# A nanobody on an archaeal H protein, one step at a time

The surface covered here is a strip of neighbouring strands, flanked by a helix and short loops. It mixes acidic side chains with greasy patches and exposed backbone, so a binder meets charge, oil and hydrogen-bonding groups within a small area. The target is a probable glycine cleavage system H protein from Archaea, and the sequence shown may be one domain of it. In this family, a lipoyl group attached to a lysine carries intermediates between the enzymes that break down glycine.

All structures and outcomes below are computed rather than measured, so experiments might show different binding.

Target sequence: MTYEVRDNLLYTKEHEWAEIIDGEAKIGITDYAQKSLGDITYLEISVEVGDEVERGQVLGVVESVKATSDIYAPLSGKVIEINQEVIDSPEIINEDPYGKGWILRLEIKDEEEKNKLLSPKEYSDIIKED

Starting nanobody: QVQLQESGGGLVQAGSSLRLACAATGSIFSKYSMGWYRQAPGKQRGMVAIIYSGGITRYADSVKGRFTISRDNAKNTVYLQMNSLKPEDTATYYCHAREEISLAGLRESPDYWGQGTQVTVSS

Predicted starting complex, target first:
Amino acid sequence: MTYEVRDNLLYTKEHEWAEIIDGEAKIGITDYAQKSLGDITYLEISVEVGDEVERGQVLGVVESVKATSDIYAPLSGKVIEINQEVIDSPEIINEDPYGKGWILRLEIKDEEEKNKLLSPKEYSDIIKED
Amino acid sequence: QVQLQESGGGLVQAGSSLRLACAATGSIFSKYSMGWYRQAPGKQRGMVAIIYSGGITRYADSVKGRFTISRDNAKNTVYLQMNSLKPEDTATYYCHAREEISLAGLRESPDYWGQGTQVTVSS
């Protein structure tokens, strides 16, 4: 099975991606994650716009017909936007995990935390080993 | 393996409350999402409430505001507090456990079902 890894993103071991632009991060789950889950039936986000989150904090839960998993914050920051469209229609994540399937956006609190994230090559190596 | 044992069902009048309990034995409870499903005669089994290992809860629209799911990890037990019961809540209620897994690999979350407990709400 072939998995897409985008070159403009940073990643976590928990299969989240972060697109970092101008002190903000857009966050979702990877193509590997959505293929591993299968058809996603439920997404809930447990934080609200304006909340401060810490790197590694649970942001929500994603559930498919075959699996249930938490979604973790890749970076510390303030929640500035939550994608209601994917909450209402979680299958968008299966269709376009890196585009319309984004989940939330953060205002980054600590720019140095991006050094703890995985490059596209490092992430590609992790998903091959699994 | 995980074994699930429900209790607390019964016959009650509309407007009454009941508290269901589901005791889990076997594998470590804290890695599981726990839930309640119900099935009335001639109907498909449907989700009532789920509590995920991280504490997030989910409810069917028909029970929101009336039912509360909670868990006690020290006792390996999940509860369903059912308030303002209606005749349409009459069903067999099943406890469900699903192991939450890392998103690594192409594997499924194992799941387990209890035997069910009957809740009957008379008008």
């Amino acid at each position: 099975m072939t998995y897409e890894v985008r070159d403009n993103l940073l990643y976590t071991k928990e299969h989240e991606w972060a697109e970092i632009i101008d002190g903000e991060a857009k966050i979702g789950i990877t193509d590997y994650a959505q293929k591993s889950l299968g058809d996603i039936t439920y997404l809930e986000i447990s934080v609200e716009v304006g909340d401060e989150v810490e790197r590694g904090q649970v942001l929500g839960v994603v559930e498919s017909v075959k699996a249930t998993s938490d979604i973790y914050a890749p970076l510390s920051g303030k929640v500035i936007e939550i994608n209601q469209e994917v909450i209402d229609s979680p299958e968008i994540i299966n269709e376009d995990p890196y585009g319309k399937g984004w989940i939330l956006r953060l205002e980054i609190k600590d720019e140095e935390e991006k050094n703890k994230l995985l490059s596209p090559k490092e992430y590609s190596d992790i998903i091959k080993e699994d | 393996q995980v074994q699930l044992q429900e209790s607390g069902g019964g016959l009650v009048q509309a407007g009454s409350s009941l508290r269901l309990a589901c005791a889990a034995t076997g594998s470590i409870f804290s890695k599981y999402s726990m839930g309640w499903y119900r099935q009335a005669p001639g109907k498909q089994r449907g989700m009532v409430a789920i509590i995920y290992s991280g504490g997030i809860t989910r409810y069917a629209d028909s029970v929101k505001g009336r039912f509360t799911i909670s868990r006690d990890n020290a006792k390996n037990t999940v509860y369903l507090q059912m308030n303002s019961l209606k005749p349409e809540d009459t069903a067999t209620y099943y406890c469900h456990a699903r192991e939450e897994i890392s998103l690594a690999g192409l594997r499924e979350s194992p799941d387990y079902w209890g035997q069910g407990t009957q809740v009957t709400v008379s008008s």

Residues are numbered sequentially along each chain, not by an antibody scheme. The binder is a nanobody, a single antibody domain, and it reaches the target with two of its variable loops, CDR2 and CDR3.

On the target, the acids are Glu14, Glu16, Glu44, Glu63 and Asp70. Ile29, Ile45, Val61 and Leu37 supply greasy surface, and the stretch from Lys66 to Ser69 offers backbone for hydrogen bonding. In the starting design, CDR2 places Tyr52, Ile56 and Arg58 over the strands around Tyr42, Glu44 and Glu63. CDR3 lays Arg98 through Ser109 along the Lys66 to Ser69 stretch and towards the helix.

Each step is compared with the running best, the design that holds the lead at that moment.

## Step 1: Ile101 to Val and Leu106 to Val

Both mutations trim a greasy side chain in CDR3. Together they are predicted to be beneficial, and the pair is carried forward.

Ile101 packs on the target's Ala67 and pairs backbone to backbone with Thr68. Val101 gives up the packing, keeps the pairing, and adds a hydrogen bond from its backbone to Ser69. Position 106 only grazes the target, before and after. Nearby, Gly105 loses its backbone hydrogen bond to Tyr32. The contacts mostly shrink, so they explain the gain poorly, and the step cannot say which valine matters.

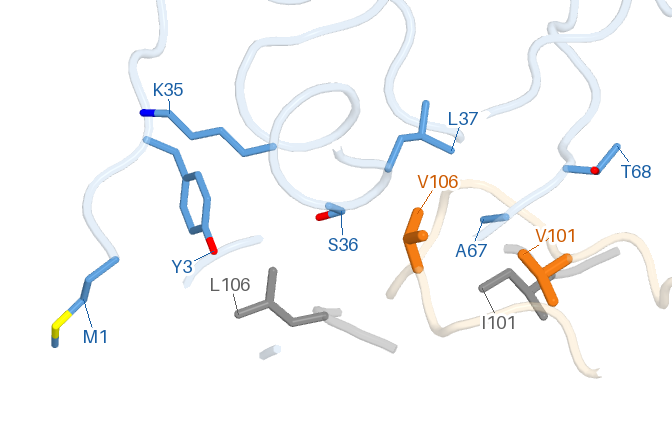
Ile101 to Val and Leu106 to Val near target residues Ala67, Thr68 and Ser36, with the old side chains in gray, the new ones in orange and the target's residues in blue. Throughout, dashed lines are the polar contacts of just the one model drawn; the text counts only contacts that most of the models share.

## Step 2: Ser109 to Trp

This mutation puts a large aromatic ring near the end of CDR3. It is predicted to be deleterious, and the running best stays as it was.

Ser109 pairs with the backbone of the target's Lys66, packs on Ala67, and uses its side chain to hydrogen-bond to the backbone of Thr68. Trp109 keeps only a slight touch on Lys66. The binder's Arg98 and Glu108 also lose contacts with Lys66, while Val106 gains packing on Ala67. Tryptophan is probably too big for a spot where a small polar side chain sits close to the target.

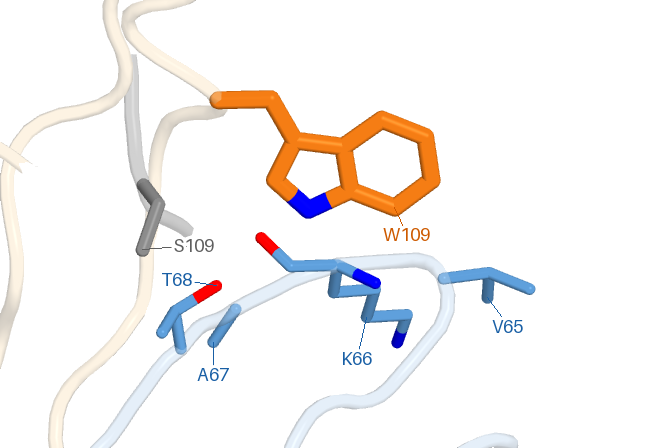
Ser109 to Trp, with target residues Val65, Lys66, Ala67 and Thr68.

## Step 3: Glu100 to Thr

Here an acidic side chain in CDR3 becomes a small, neutral one. The predicted effect is strongly positive, and Thr100 joins the running best.

Glu100 packs on the target's Thr68 but lies close to Asp70, which carries the same negative charge. Thr100 packs on Ser69 instead, and the binder's Tyr52 gains packing on Glu63. Relief from the repulsion between two acids is the likely reason.

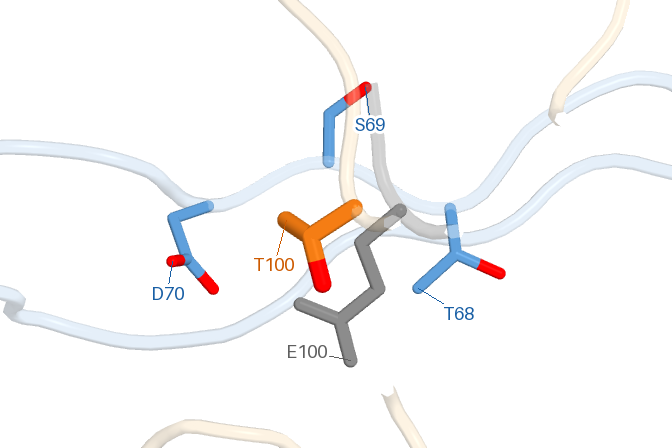
Glu100 to Thr, with target residues Thr68, Ser69 and Asp70.

## Step 4: Gly105 to Asn

Glycine, which has no side chain, gives way to a polar residue in CDR3. The mutation is predicted to be deleterious, so it is dropped.

Gly105 lightly touches the target's Tyr32 and Ser36; Asn105 holds no steady contact. The surrounding loop changes partners. Leu103 moves its packing from His15 to Leu37, and Ala104 gains contacts with Glu14 and His15. Meanwhile Ser102 loses its backbone hydrogen bond to Ser69, and Tyr52 loses its packing on Glu63. A plausible reading is that there is little room for a side chain at 105.

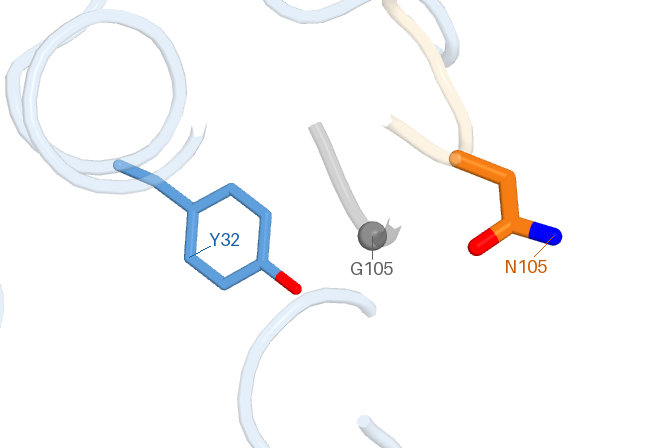
Gly105 to Asn, with target residue Tyr32.

## Step 5: Gly105 to Glu

The same glycine now becomes a longer, negatively charged residue. Again the predicted effect is negative, and the running best keeps its glycine.

Glu105 has no steady contact with the target either. Leu103 gains packing on Leu37 but loses Glu16, and Val106 now packs on Tyr32. As with asparagine, Ser102 loses its hydrogen bond to Ser69 and Tyr52 its packing on Glu63. Since the neutral and the charged residue both do worse, added bulk is a simpler explanation than charge.

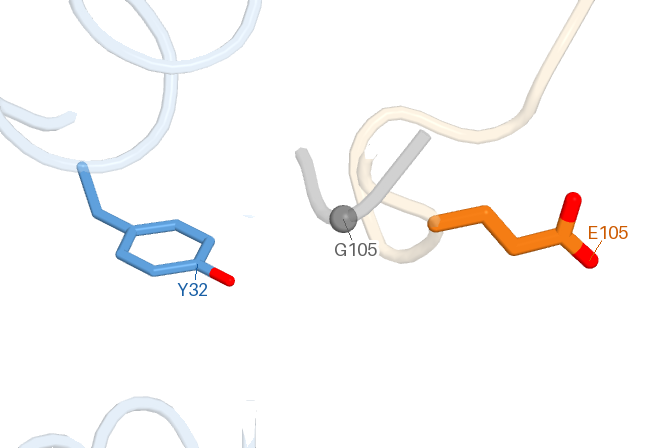
Gly105 to Glu, with target residue Tyr32.

## Step 6: Tyr52 to Glu

In CDR2, an aromatic residue is replaced by an acid. This is predicted to be strongly deleterious, and Tyr52 remains.

Tyr52 packs on the target's Tyr42, Val61, Glu63 and Thr68, and hydrogen-bonds to Glu63. For Glu52, the model finds no position at the interface that it can trust. The new acid would face Glu63, another acid, and it lacks the ring that covers the neighbouring residues; like charges are probably a large part of the problem.

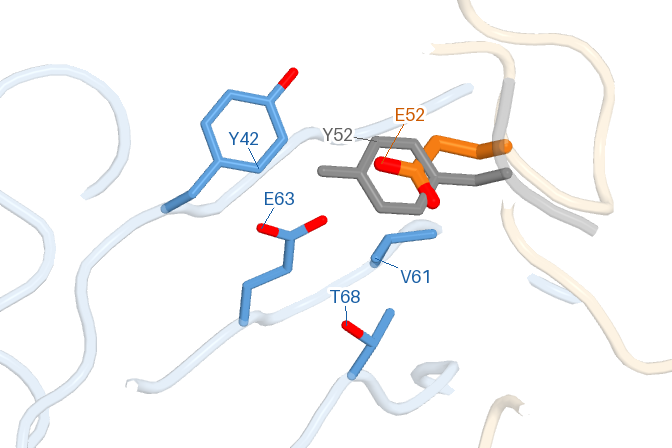
Tyr52 to Glu, with target residues Tyr42, Val61, Glu63 and Thr68.

## Step 7: Ser53 to Val and Ile56 to Val

Two CDR2 positions change together, one from polar to greasy and one from a larger to a smaller greasy residue. The pair is predicted to be strongly deleterious and goes no further.

Residue 53 only brushes the target's Asp70 in either form. At 56, isoleucine packs on Glu44, Ser46, Gly60 and Val61, whereas valine keeps just Glu44 and Ser46. Tyr52 also loses its packing on Glu63. Valine's smaller size may explain the lost reach at 56, but the step does not separate the two mutations.

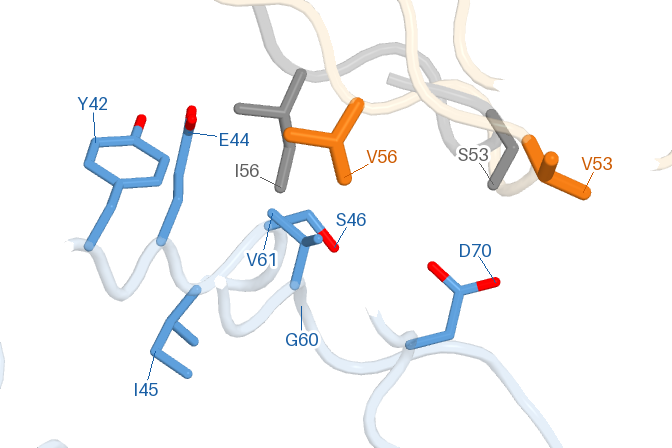
Ser53 to Val and Ile56 to Val, with target residues Glu44, Ser46, Gly60, Val61 and Asp70.

## Step 8: Ile56 to Leu and Gly105 to His

This step joins a greasy swap in CDR2 to a ring-bearing residue at the CDR3 glycine. Together the mutations are predicted to be strongly deleterious, and neither is kept.

Leu56 stays on the target's Glu44 and Ser46 but loses Gly60 and Val61. His105 makes no steady contact. Leu103 trades His15 for Leu37, Val106 packs on Ser36, and Ser102 and Tyr52 lose the same contacts as they do with asparagine or glutamate at 105. That resemblance hints that bulk at 105 contributes, though the share due to leucine is unknown.

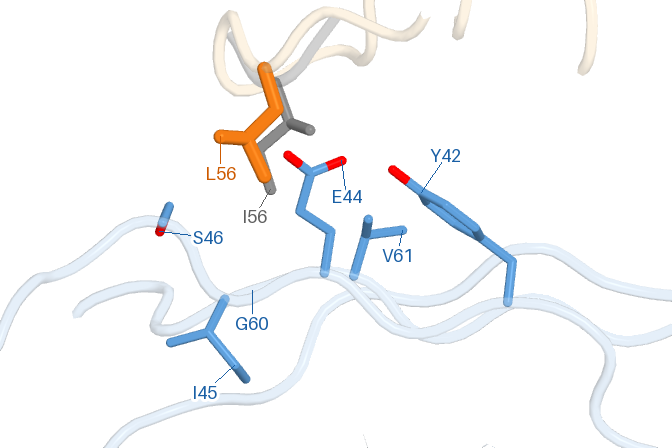
Ile56 to Leu, with target residues Tyr42, Glu44, Ile45, Ser46, Gly60 and Val61.

## Step 9: Arg58 to Tyr and Arg107 to Trp

Two arginines, one in CDR2 and one in CDR3, become aromatic. The predicted effect is strongly negative, and both arginines stay.

Arg58 packs on the target's Tyr42 and forms a salt bridge, a pairing of opposite charges, with Glu63. Arg107 merely grazes Lys66. Neither replacement is placed with confidence. Tyrosine cannot supply the positive charge that Glu63 pairs with, which probably hurts, but the tryptophan may contribute too.

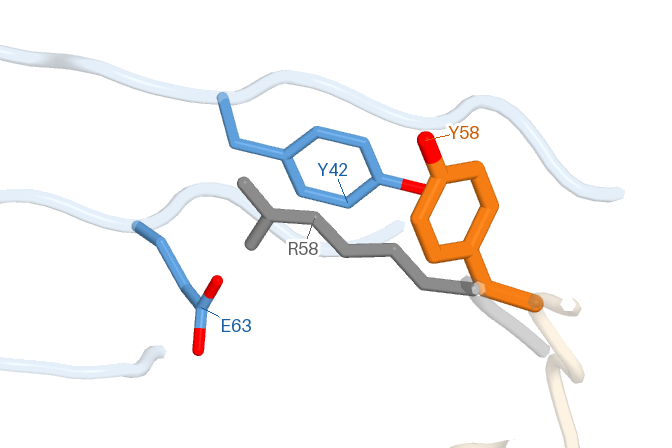
Arg58 to Tyr, with target residues Tyr42 and Glu63.

## Step 10: Ser53 to Thr and Asp111 to Glu

Both mutations are conservative: one adds a methyl group in CDR2, the other lengthens an acid in CDR3. The pair is predicted to be beneficial and becomes part of the running best.

Ser53 only skims the target's Asp70, while Thr53 hydrogen-bonds to it. Residue 111 has no steady contact with the target in either form. The new polar contact with Asp70 is the likeliest source of the gain, but the mutations are not tested apart.

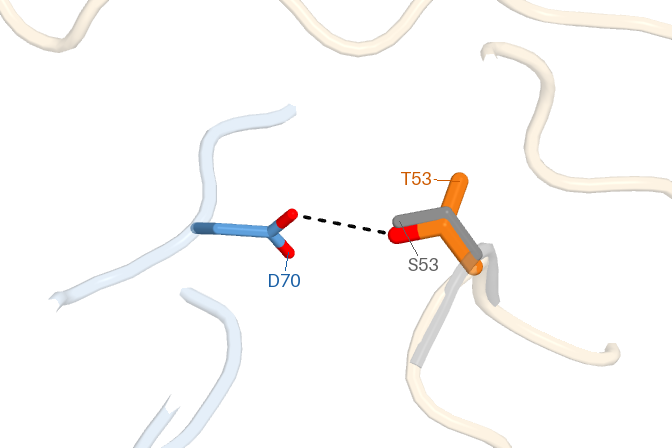
Ser53 to Thr, with target residue Asp70.

## Step 11: Gly54 to Ala and Ile56 to Leu

Within CDR2, a glycine gains a methyl group and isoleucine becomes leucine. The two together are predicted to be neutral, and the running best is unchanged.

Ala54 packs on the target's Val58, which Gly54 does not reach. Leu56 keeps Glu44, Ile45, Ser46 and Val61 but loses Gly60, and Tyr52 loses its packing on Glu63. Leucine is as large and greasy as isoleucine, which may be why it holds most of this patch.

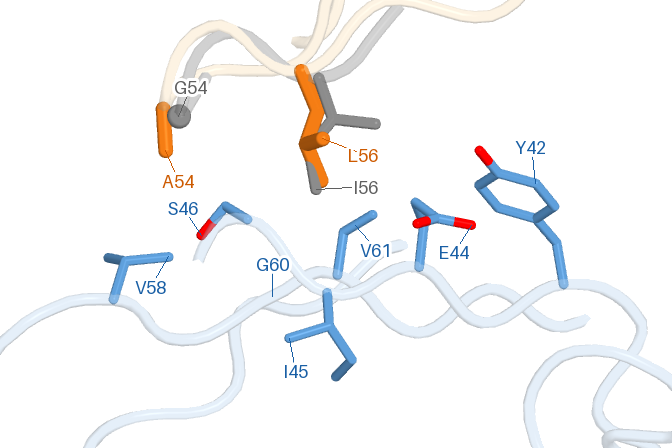
Gly54 to Ala and Ile56 to Leu, with target residues Glu44, Ile45, Ser46, Val58, Gly60 and Val61.

## Step 12: Leu103 to Val and Ser109 to Ile

Two CDR3 positions change: one greasy residue shrinks, and one small polar residue turns greasy. Their combined effect is predicted to be strongly deleterious, so both are set aside.

Leu103 packs on the target's His15, Glu16, Ile29 and Ser69, but Val103 reaches only His15. Ile109 loses the backbone pairing with Lys66 and the side-chain hydrogen bond to the backbone of Thr68. Arg98, Ser102 and Glu108 each lose a contact as well. Isoleucine's side chain cannot hydrogen-bond, a probable handicap at 109, yet the smaller residue at 103 may matter as much.

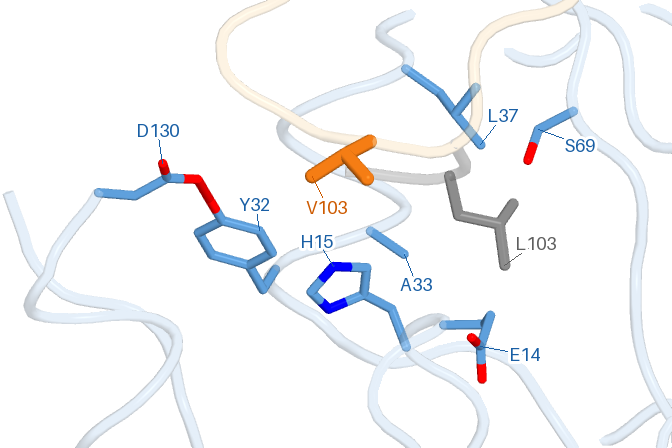
Leu103 to Val, with target residues His15, Ala33, Leu37 and Ser69.

## Step 13: Arg58 to Ile and Ser109 to Ala

A charged residue in CDR2 becomes greasy, and a CDR3 serine loses its hydroxyl group. The pair is predicted to be strongly deleterious, and the running best holds.

Ile58 packs on the target's Tyr42 and Glu44 but has no salt bridge with Glu63. Ala109 keeps the backbone pairing with Lys66, yet loses its packing on Ala67 and the hydrogen bond to the backbone of Thr68. Tyr52, Ile56 and Arg98 lose contacts too. The missing positive charge opposite Glu63 is a likely cause, with an unknown share from alanine.

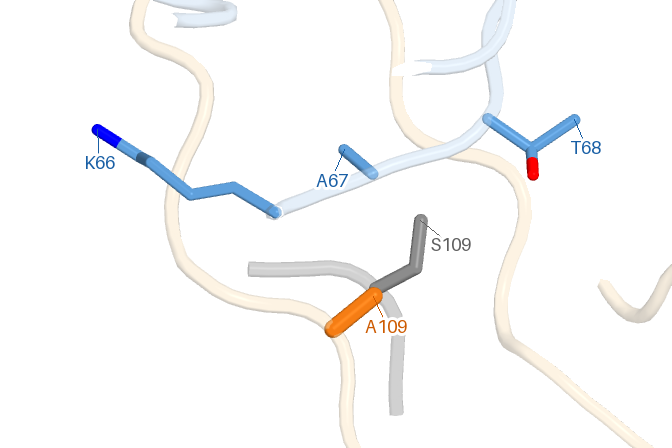
Ser109 to Ala, with target residues Lys66, Ala67 and Thr68.

## Step 14: Thr100 to Tyr

The small residue at 100 becomes a large aromatic one. Despite its new contacts, the mutation is predicted to be strongly deleterious, and Thr100 stays.

Thr100 packs on the target's Ser69 alone, while Tyr100 spreads over Val61, Thr68, Ser69 and Asp70. Its neighbours pay: Thr53 loses its hydrogen bond to Asp70, Ile56 its packing on Val61, and Leu103 its packing on Glu16. The ring is probably too bulky for this position.

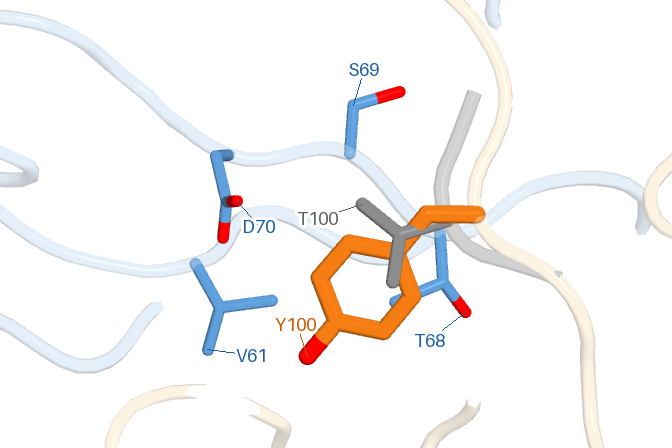
Thr100 to Tyr, with target residues Val61, Thr68, Ser69 and Asp70.

## Step 15: Gly54 to Ala

Now the CDR2 glycine gains its methyl group with nothing else altered. The mutation is predicted to be neutral, and the running best keeps glycine.

Ala54 packs on the target's Val58, and the other contacts hold. So small a greasy addition probably has little to offer. Because alanine is neutral both alone and beside Leu56, leucine at 56 also appears to be tolerated.

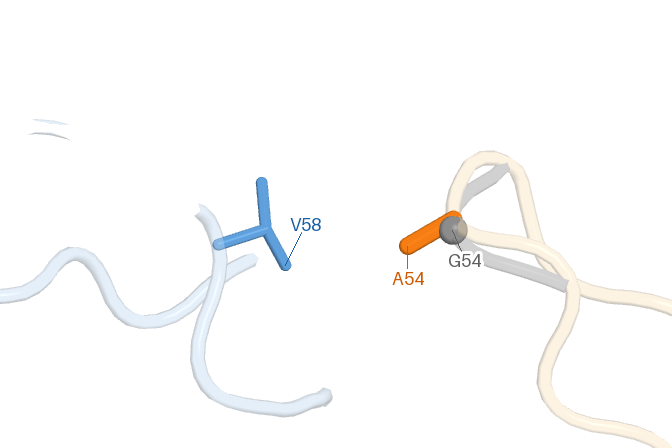
Gly54 to Ala, with target residue Val58.

## Step 16: Arg98 to Ala and Leu103 to Val

Two CDR3 side chains are cut back, one charged and one greasy. The predicted effect is strongly negative, and both originals remain.

Arg98 forms a salt bridge with the target's Glu63, and its side chain hydrogen-bonds to the backbone of Ser64, Val65 and Lys66. It also packs on Ala67 and hydrogen-bonds to Thr68. Neither Ala98 nor Val103 is placed reliably. Alanine has neither charge nor polar groups to replace those contacts, a likely reason for much of the loss, though valine's part is not isolated.

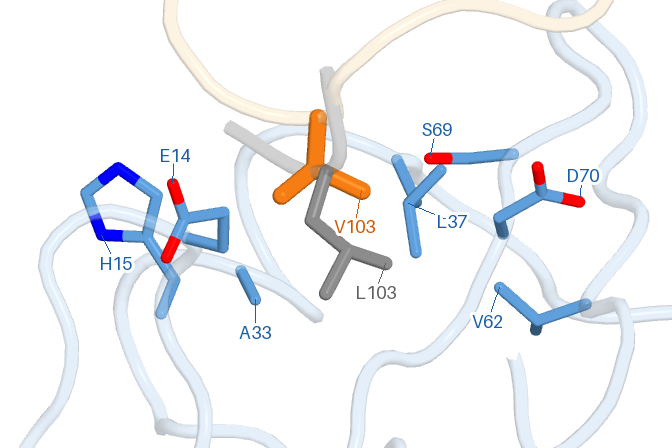
Leu103 to Val, with target residues His15, Ala33, Leu37, Val62 and Ser69.

## Step 17: Arg98 to Gly and Leu103 to Phe

Arg98 now loses its side chain entirely, while Leu103 becomes a larger aromatic residue. This pair too is predicted to be strongly deleterious and is not carried forward.

Neither new residue has a trustworthy position, so the contacts of Arg98 with Glu63 and the following backbone disappear, as does Leu103's packing. Loss of the positive charge is again a plausible cause. Whether phenylalanine could suit 103 beside an intact Arg98 remains open.

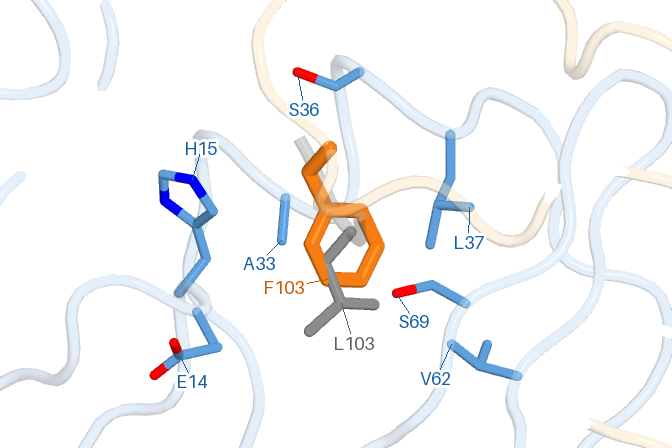
Leu103 to Phe, with target residues His15, Ala33, Ser36, Leu37 and Ser69.

## Step 18: Ile56 to Thr and Ser109 to Ile

One mutation makes a greasy CDR2 position polar; the other makes a polar CDR3 position greasy. The two are predicted to be strongly deleterious together, and the running best stands.

Thr56 keeps the target's Glu44 and Val61 but loses Ile45, Ser46 and Gly60. Ile109 still packs on Ala67, without the backbone pairing to Lys66 or the hydrogen bond to Thr68's backbone. Tyr52, Arg98 and Leu103 also lose contacts. Threonine is smaller and less greasy than isoleucine, which probably weakens the packing at 56, but the blame cannot be divided.

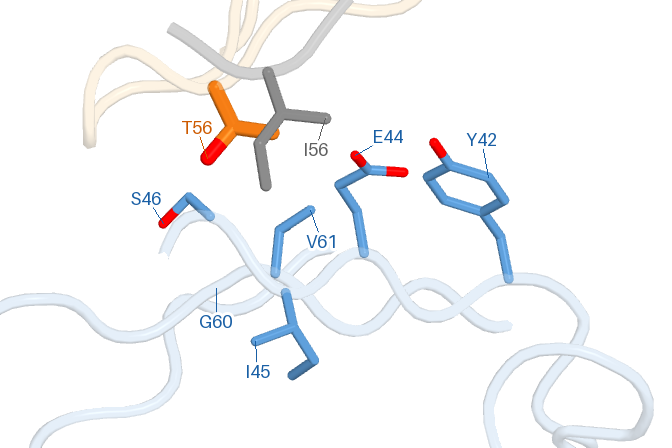
Ile56 to Thr, with target residues Glu44, Ile45, Ser46, Gly60 and Val61.

## The best design

The steps end here. The overall best is the design from step 10, carrying Thr53, Thr100, Val101, Val106 and Glu111. It is predicted to be far better than the starting nanobody, and its modelled interface is confident.

Final nanobody: QVQLQESGGGLVQAGSSLRLACAATGSIFSKYSMGWYRQAPGKQRGMVAIIYTGGITRYADSVKGRFTISRDNAKNTVYLQMNSLKPEDTATYYCHARETVSLAGVRESPEYWGQGTQVTVSS

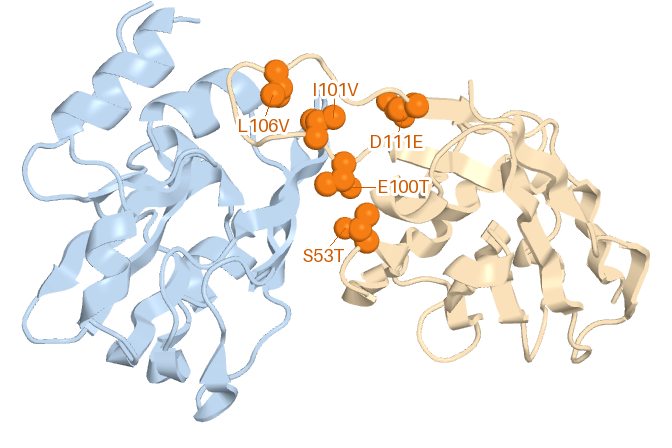
The whole final complex, with the target in pale blue, the binder in pale orange, and the side chains that differ from the start as orange spheres.

## What this target wants from a binder

The predictions favor positive charge opposite Glu63. Arg58 and Arg98 both supply it, and every design that loses either one fares far worse, although each loss comes with a second mutation. Tyr52 sits beside them as an aromatic residue that also hydrogen-bonds to Glu63; an acid there is strongly disfavored on its own.

Near Asp70, the binder does best with small, neutral or polar side chains. Threonine at 100 clearly beats both glutamate, which brings a like charge, and tyrosine, which brings bulk. Threonine at 53 looks helpful through its hydrogen bond to Asp70, but it was tested only together with Glu111.

The patch around Glu44, Ile45, Ser46, Gly60 and Val61 suits a large greasy residue at 56. Isoleucine serves well and leucine seems tolerated, while the designs with valine or threonine do poorly, each with a partner mutation. Leu103 fills a similar role near His15 and Ile29, but its replacements were never tested alone.

Along Lys66 to Ser69, the binder's backbone matters as much as its side chains. Residues 101, 102 and 109 hydrogen-bond there, and a small polar serine at 109 fits: tryptophan alone is worse, and the designs with isoleucine or alanine are much worse, though always in pairs. Valines at 101 and 106 are favored as a pair, for reasons the contacts leave unclear.

Finally, keep glycine at 105, where asparagine and glutamate each do harm alone and histidine appears in a poor pair. Position 54 is more forgiving, since alanine changes little. The main things to avoid are acids facing Glu63 or Asp70, bulk at 100, 105 or 109, and the loss of either arginine that meets Glu63.